# Tuning a minibinder against Cyclochlorotine biosynthesis protein O

A leucine in a surface loop marks the site examined here on Cyclochlorotine biosynthesis protein O, from Fusarium. Nearby lie a phenylalanine, a proline and two aspartates, and an 88-residue minibinder meets this patch with its second and third helices. Nothing was measured in a lab: every structure is predicted, and every effect is judged by computation.

Target sequence: MSEAVELVDFDFHHDFDVETKYRGPPTPELEKAWDKLWRFDPVPFPENKLSMVNRTGGFRNGEEKLARLGDVKANVTEDERGPVAANFEVFHQIHCLNYLRQYTWRDWYFNHPDKVVIPQDMLASDVGARIHADHCIDYLRTTLMCHGDTTPFFTIIDPSQSMGARGDFSAHHKCKNFGKLQDWNRKHGVKFGSFAEEDQ

Starting binder: MSKRFVREEVLEALGFDKMLSADPDELLDNIRGMIKRAQSMKEKGKISEEDYKRAVRLAARLRREVKRRKREGWTESDREELERIIRG

Backbone model:
């Protein structure tokens, strides 16, 4: 896992109205572009590192257990369960961001049901969809606070703006090489089944 | 049932024939379920792309009408109008 981490120099290109394949009304192409950012199979996690993330077998008073990569089969023995299944946090975080993007377009999906397949998450009840959105907002808030990006951004004097200035959102950043994280996960990922179908 | 809209066998398979006995919140739940069933049937090749599109357009229209009528005060005439929309 640590061998997948590489720091790179990267200039942001985010003037307010920049167009990218990630912006605009939903299309099949836009949905696919977002899906490719975060949809990865789980990877094996070393047993001896569970204590480093406070996830040994005593959490929740031992009332819950972690899924393992071998749990794709019904009635597996303890020996057959294999290593703990894990996912990189960044992919769950991008999934949360994608959920929020879809949620801001929820009425659009229902007003154009034949232009793009309505995402399953948008077919939840209104209450369920709102609760899921609240979870994503709070999770991303916590994640942003946890990492605390101290990269400066500056103010550009611009008399054409109502406040006489605008933000510069295109400054240089030092980033993890996201493509390398994705490539590492493709190489080490293991297909993982639905637990709702364990009695097949 | 209008031949220009959703075919009768598709309406039956998706459950349109059983949805109108419900209060507006139950109707909204049923409409979402019908959309899920239509998506599944298309993925499995059990309905054509065109039948799928007509079905989800109808479901979306019904959802808009139920939400509007719920805000304005639900009455028996609303239920009757939804039945006419489904049957064409």
């Amino acid at each position: 896992m640590s061998e997948a981490v590489e720091l790179v120099d990267f200039d942001f290109h985010h003037d307010f109205d920049v167009e990218t394949k990630y912006r605009g009304p939903p299309t099949p192409e836009l949905e696919k572009a977002w899906d490719k950012l975060w949809r990865f199979d789980p990877v094996p996690f070393p047993e001896n590192k569970l204590s480093m993330v406070n996830r040994t077998g005593g959490f929740r008073n031992g009332e819950e257990k972690l899924a393992r990569l071998g749990d794709v089969k019904a009635n597996v023995t303890e020996d057959e369960r294999g290593p703990v299944a894990a996912n990189f946090e960044v992919f769950h975080q991008i999934h949360c961001l994608n959920y929020l993007r879809q949620y801001t377009w929820r009425d659009w999906y229902f007003n154009h049901p034949d232009k793009v397949v309505i995402p399953q998450d948008m077919l939840a009840s209104d209450v369920g969809a709102r609760i899921h959105a609240d979870h994503c907002i709070d999770y991303l808030r916590t994640t942003l606070m946890c990492h605390g990006d101290t990269t400066p951004f500056f103010t550009i004097i611009d008399p054409s703006q109502s406040m006489g200035a605008r933000g510069d959102f295109s400054a240089h950043h030092k980033c993890k090489n996201f493509g390398k994280l994705q490539d590492w996960n493709r190489k080490h990922g293991v297909k993982f089944g639905s637990f709702a179908e364990e009695d097949q | 049932m209008s031949k220009r809209f959703v075919r009768e066998e598709v309406l039956e398979a998706l459950g349109f024939d059983k949805m109108l006995s419900a209060d507006p919140d139950e109707l909204l739940d049923n409409i979402r379920g019908m959309i899920k069933r239509a998506q599944s049937m298309k993925e499995k090749g059990k309905i054509s792309e065109e039948d799928y599109k007509r079905a989800v357009r109808l479901a979306a229209r019904l959802r808009r009408e139920v939400k509007r009528r719920k805000r304005e005060g639900w009455t028996e005439s609303d239920r009757e109008e939804l039945e006419r929309i489904i049957r064409g």

Each candidate is made from the running best, initially the starting binder, and compared with it. All mutations are in the binder, and all residues numbered above 100 belong to the target.

## 1. K36->Y and A60->R

Is a candidate with K36->Y and A60->R at least as good as the running best?

No, it is predicted to fall far short. K36 on helix 2 originally rests against the target's L123, and A60 on helix 3 against P113. The candidate cannot be placed reliably, so its contacts are unknown. Either bulky replacement might crowd the interface.

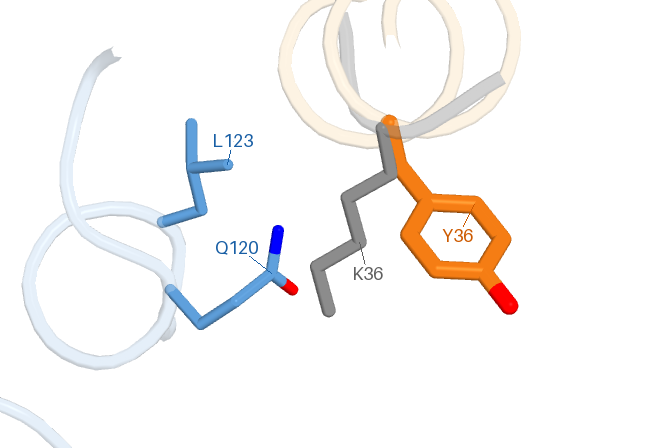
K36->Y near target Q120 and L123, with the candidate laid onto the earlier pose, the old side chain gray, the new one orange and target residues blue. Here and below, any dashes link polar atoms that lie close in one sampled model; some don't hold up in repeat predictions, and the text doesn't count them.

## 2. Q39->T and Y52->L

Does the binder gain or lose affinity with Q39->T and Y52->L?

It loses a great deal of predicted affinity. Q39 on helix 2 lies against the target's V117 and hydrogen-bonds to Q120 and the backbone of I118, while Y52 on helix 3 only grazes P113 and V117. No trustworthy pose emerges. Threonine may be too short to reach glutamine's partners, though the lost aromatic ring could also matter.

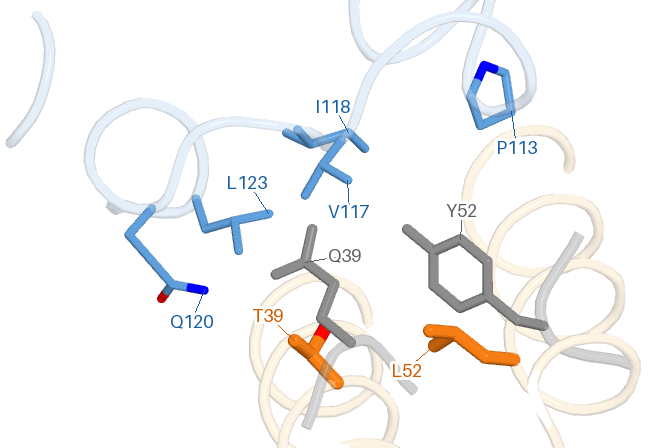
Q39->T and Y52->L with target P113, V117, I118, Q120 and L123.

## 3. Y52->F and R63->K

Do Y52->F and R63->K make a weaker or stronger partner for the target?

Much weaker, the prediction suggests. Y52, at the fringe of the interface, loses just its hydroxyl. R63 on helix 3, which leans on the target's F110 near the positive R106, keeps its charge but loses its flat guanidinium group. That group may suit an aromatic neighbor better than lysine's amine, but without a dependable pose the cause stays open.

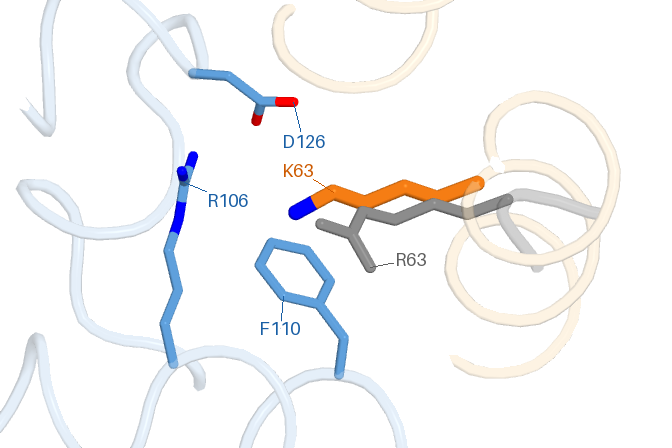
R63->K with target R106, F110 and D126.

## 4. K36->I and R64->V

Does binding survive K36->I and R64->V intact?

No, it is predicted to weaken sharply. I36 still meets the target's L123. On helix 3, R64 brushes F110 and N111, whereas V64 brushes only N111. The binder's K67 also comes near the target's like-charged R106. These modest shifts do not readily explain so large a loss.

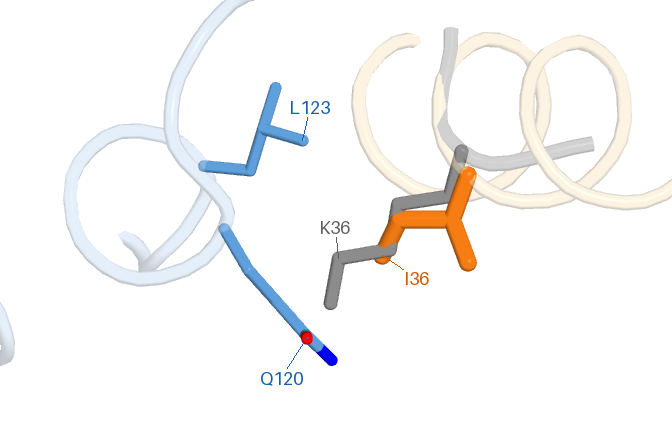
K36->I with target Q120 and L123.

## 5. V56->I and R63->Q

Do V56->I and R63->Q make the binder bind better?

No, computed binding is far worse. In the running best, V56 on helix 3 touches the target's P113 and R63 touches F110, but where the candidate sits is uncertain. An extra carbon may fit poorly against the proline, or the shorter, neutral glutamine may be a poor substitute for arginine.

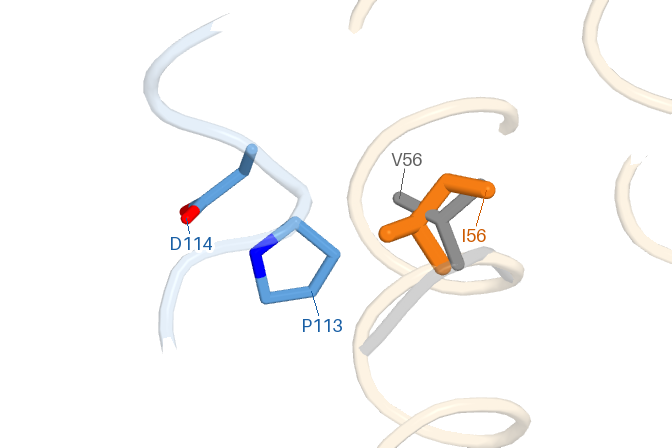
V56->I near target P113 and D114, with the candidate laid onto the earlier pose.

## 6. Q39->R and K67->L

What is the effect of Q39->R and K67->L on binding?

Negative, and strongly so in the prediction. R39 keeps the hydrogen bonds to the target's I118 and Q120 but gives up contact with V117. L67 on helix 3 cannot form lysine's salt bridge to D126.

Elsewhere, the binder's R32 pairs with D126 while nearing R106, R63 pairs with D107, and K53 leaves D114. The new salt bridges apparently do not compensate for what is lost.

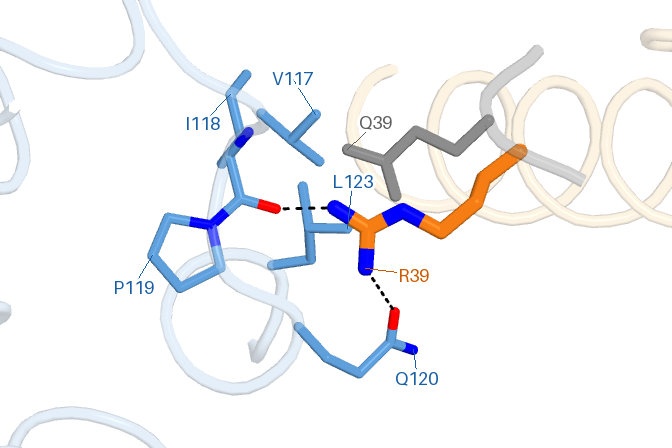
Q39->R with target V117, I118, P119, Q120 and L123.

## 7. L14->M and T75->D

Does a candidate with L14->M and T75->D reach the bar set by the running best?

Yes, it is predicted to roughly match it. Position 14 in helix 1 and position 75 in a loop have no lasting contact with the target before or after, which probably explains the tolerance. Neither mutation is carried forward.

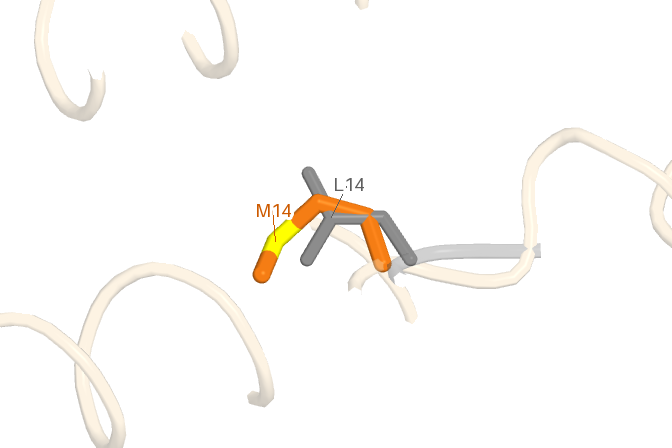
L14->M, with no target residue close enough to be drawn.

## 8. I35->A and K36->R

Is affinity gained or lost with I35->A and K36->R?

Much of the predicted affinity is lost. I35 on helix 2 spans the target's F110 and L123, with K36 also against L123. Alanine would plausibly leave a gap in this nonpolar cluster. However, the candidate has no convincing pose, and the arginine may share the blame.

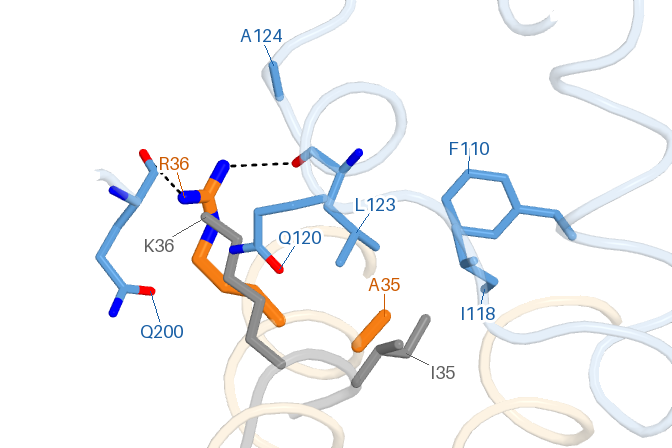
I35->A and K36->R with target residues including F110, I118, Q120 and L123.

## 9. K42->R and R64->K

Is the binder a weaker or stronger partner with K42->R and R64->K?

Stronger, according to the prediction. Position 42 on helix 2 skims the target's V117 as either lysine or arginine. K64 keeps a light touch on N111 and drops the one R64 has on F110. Both swaps preserve positive charge at the rim, and these faint contacts do not explain the gain. Both are carried forward in the new running best.

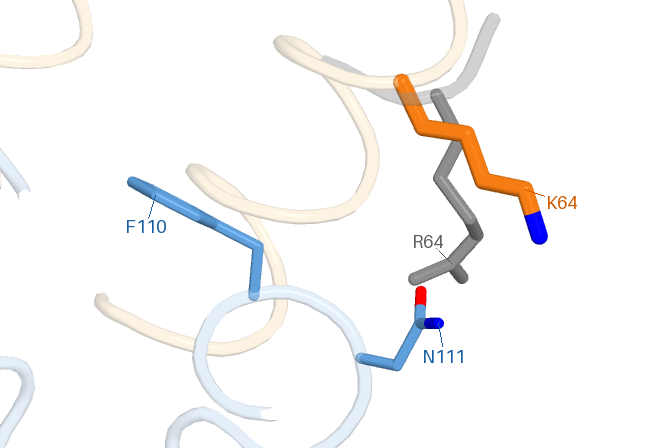
R64->K with target F110 and N111.

## 10. K36->L and R63->L

Does binding come through K36->L and R63->L intact?

No, modelled binding weakens. L36 keeps contact with the target's L123 and adds Q120. L63 stays against F110 and removes a like charge near R106, but forfeits the salt bridge to D126 that R63 makes in the running best.

The binder's R32 and Q39 lose hydrogen bonds to L123 and Q120 respectively, although K64 gains one to N111. The lost polar contacts may outweigh the additions.

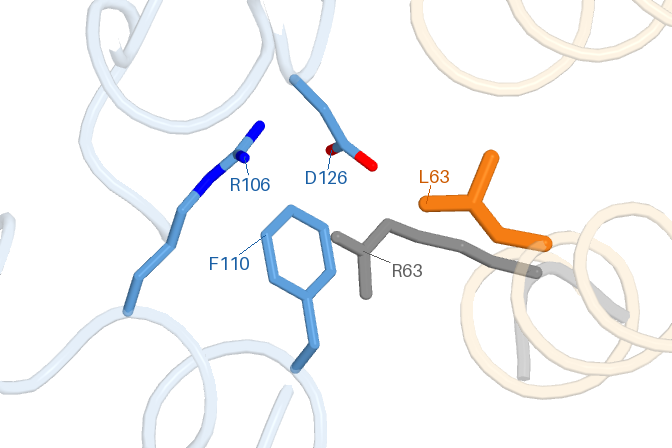
R63->L with target R106, F110 and D126.

## 11. R42->N and K53->D

Do R42->N and K53->D improve binding?

No, the candidate is expected to bind far worse. N42 no longer reaches the target's V117. K53 on helix 3 lies along D114, whereas D53 hardly meets it. Among other shifts, the binder's Q39 leaves V117, and R32 replaces R63 as a partner of D126. Repulsion between D53 and D114 is a plausible cause, though that mutation is not tested alone.

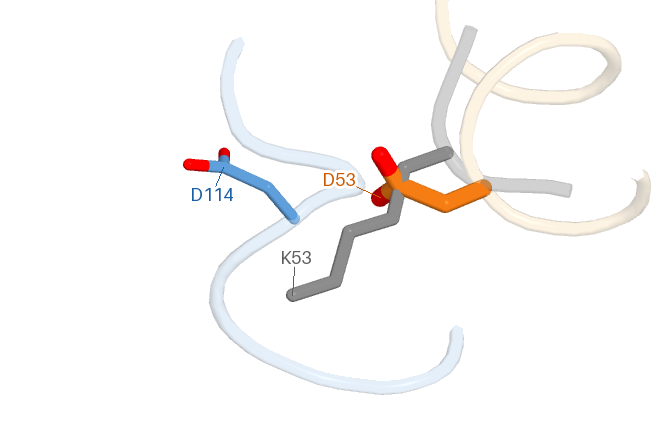
K53->D with target D114.

## 12. K36->A and R42->S

What, do K36->A and R42->S do to binding?

Weaken it, in the prediction. A36 only grazes the target's Q120 and L123, where lysine sits against L123, and S42 loses the light contact with V117. The binder's I35 gains contact with F110 and I118, but R63 loses its bridge to D126. Shortening both side chains may leave the target's loop less well supported.

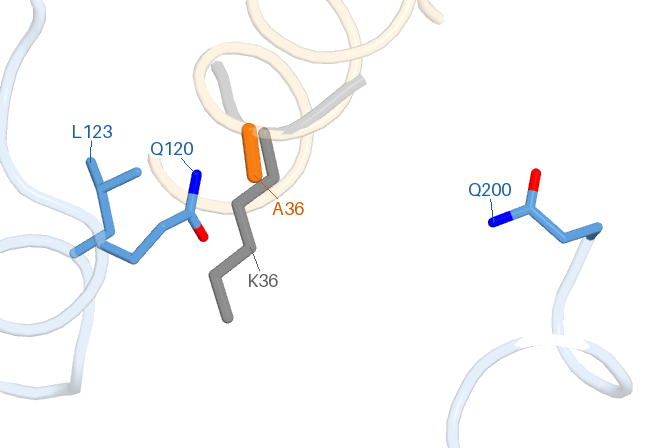
K36->A with target Q120, L123 and Q200.

## 13. R32->H and V56->L

Does a candidate with R32->H and V56->L measure up to the running best?

No, its predicted binding falls short. R32 on helix 2 runs along the target's L123, A124 and S125 and hydrogen-bonds to the L123 backbone. H32 instead touches F110 and L123 and bonds to the A124 backbone.

L56 still meets P113, but the binder's Q39 loses V117 and Q120, and K53 loses D114. Either mutation may nudge the helices away from those partners.

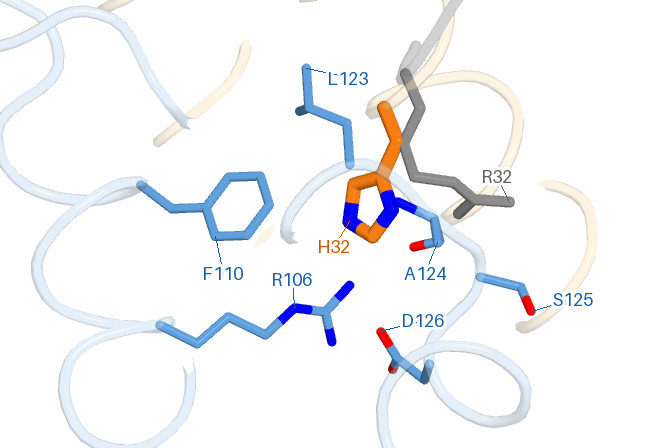
R32->H with target R106, F110, L123, A124, S125 and D126.

## 14. R42->V and R63->M

Does affinity rise or fall with R42->V and R63->M?

Computed affinity falls. V42 makes no steady contact with the target. M63 keeps contact with F110 and avoids the like charge of R106, but cannot pair with D126. As with leucine here, nonpolar contact alone seems not to replace arginine, although the change at 42 may contribute.

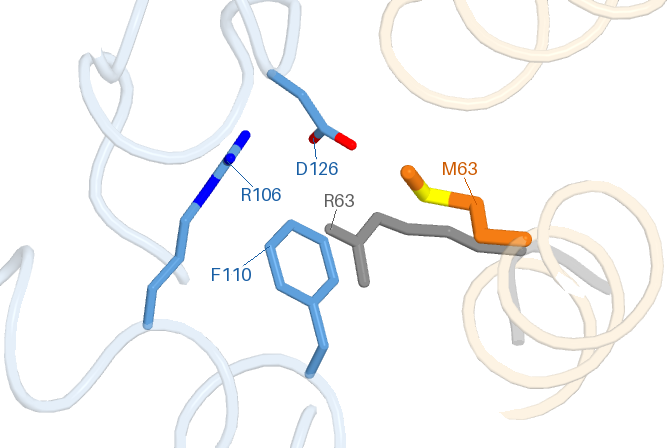
R63->M with target R106, F110 and D126.

## 15. D51->E and K67->L

Do D51->E and K67->L give the target a weaker or stronger partner?

Weaker, as modelled. Position 51 on helix 3 has no steady target contact in either form. L67 drops the salt bridge to the target's D126, and the binder's R63 loses its own, while I35 gains contact with F110 and I118. Both candidates carrying K67->L fare worse, which suggests that this charge pair matters.

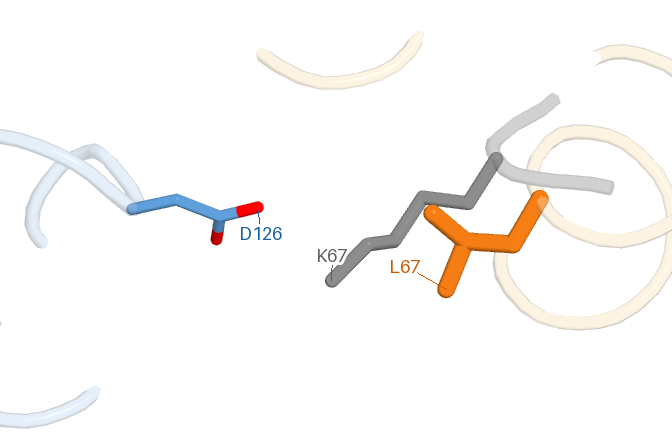
K67->L with target D126.

## 16. R32->L and R57->I

Does binding survive R32->L and R57->I intact?

Yes, and it is predicted to improve. L32 gives up arginine's backbone hydrogen bond and its contact with the target's S125, and nestles against F110, L123 and A124. On helix 3, I57 stays against D114 without the salt bridge that R57 makes.

Leucine probably suits the nonpolar pair F110 and L123, which the more polar histidine also reaches in a candidate that fares worse. Still, the gain cannot be assigned to either mutation alone. Both are carried forward.

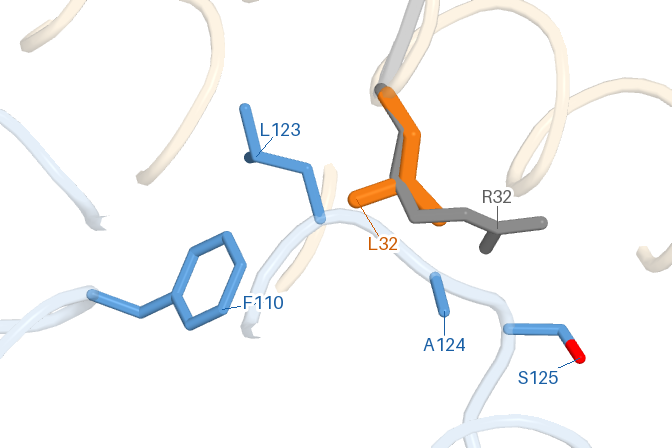
R32->L with target F110, L123, A124 and S125.

## Which design comes out best?

Candidate 16, which carries R32->L, K42->R, R57->I and R64->K, is predicted to be far better than the starting binder, and its interface is modelled with confidence.

Final binder: MSKRFVREEVLEALGFDKMLSADPDELLDNILGMIKRAQSMREKGKISEEDYKRAVILAARLRKEVKRRKREGWTESDREELERIIRG

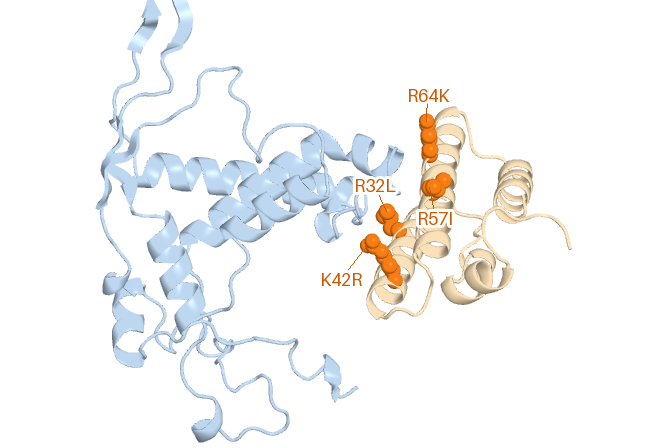
The whole final complex, with the target pale blue, the binder pale orange and the side chains that differ from the start as orange spheres.

## What does this target want from a binder?

On helix 2, the predictions favor nonpolar side chains around the target's L123: leucine at 32, which also reaches F110, and isoleucine at 35, joined by the long stem of lysine at 36. They favor glutamine at 39, which touches V117 while hydrogen-bonding to Q120 and the I118 backbone.

On helix 3, they favor compact valine and alanine at 56 and 60 against the target's P113, with lysine at 53 beside D114. Isoleucine serves at 57, so a salt bridge there appears dispensable. Arginine at 63 and lysine at 67 pair with D126, and the arginine also contacts F110. At the rim, the preferred combination is arginine at 42 with lysine at 64.

The predictions disfavor candidates that add bulk opposite P113, put an acid beside D114, remove the positive charges facing D126, shrink I35, or replace K36, Q39, Y52 or R63, even conservatively. Because every candidate changes two residues, each single-position preference remains an inference.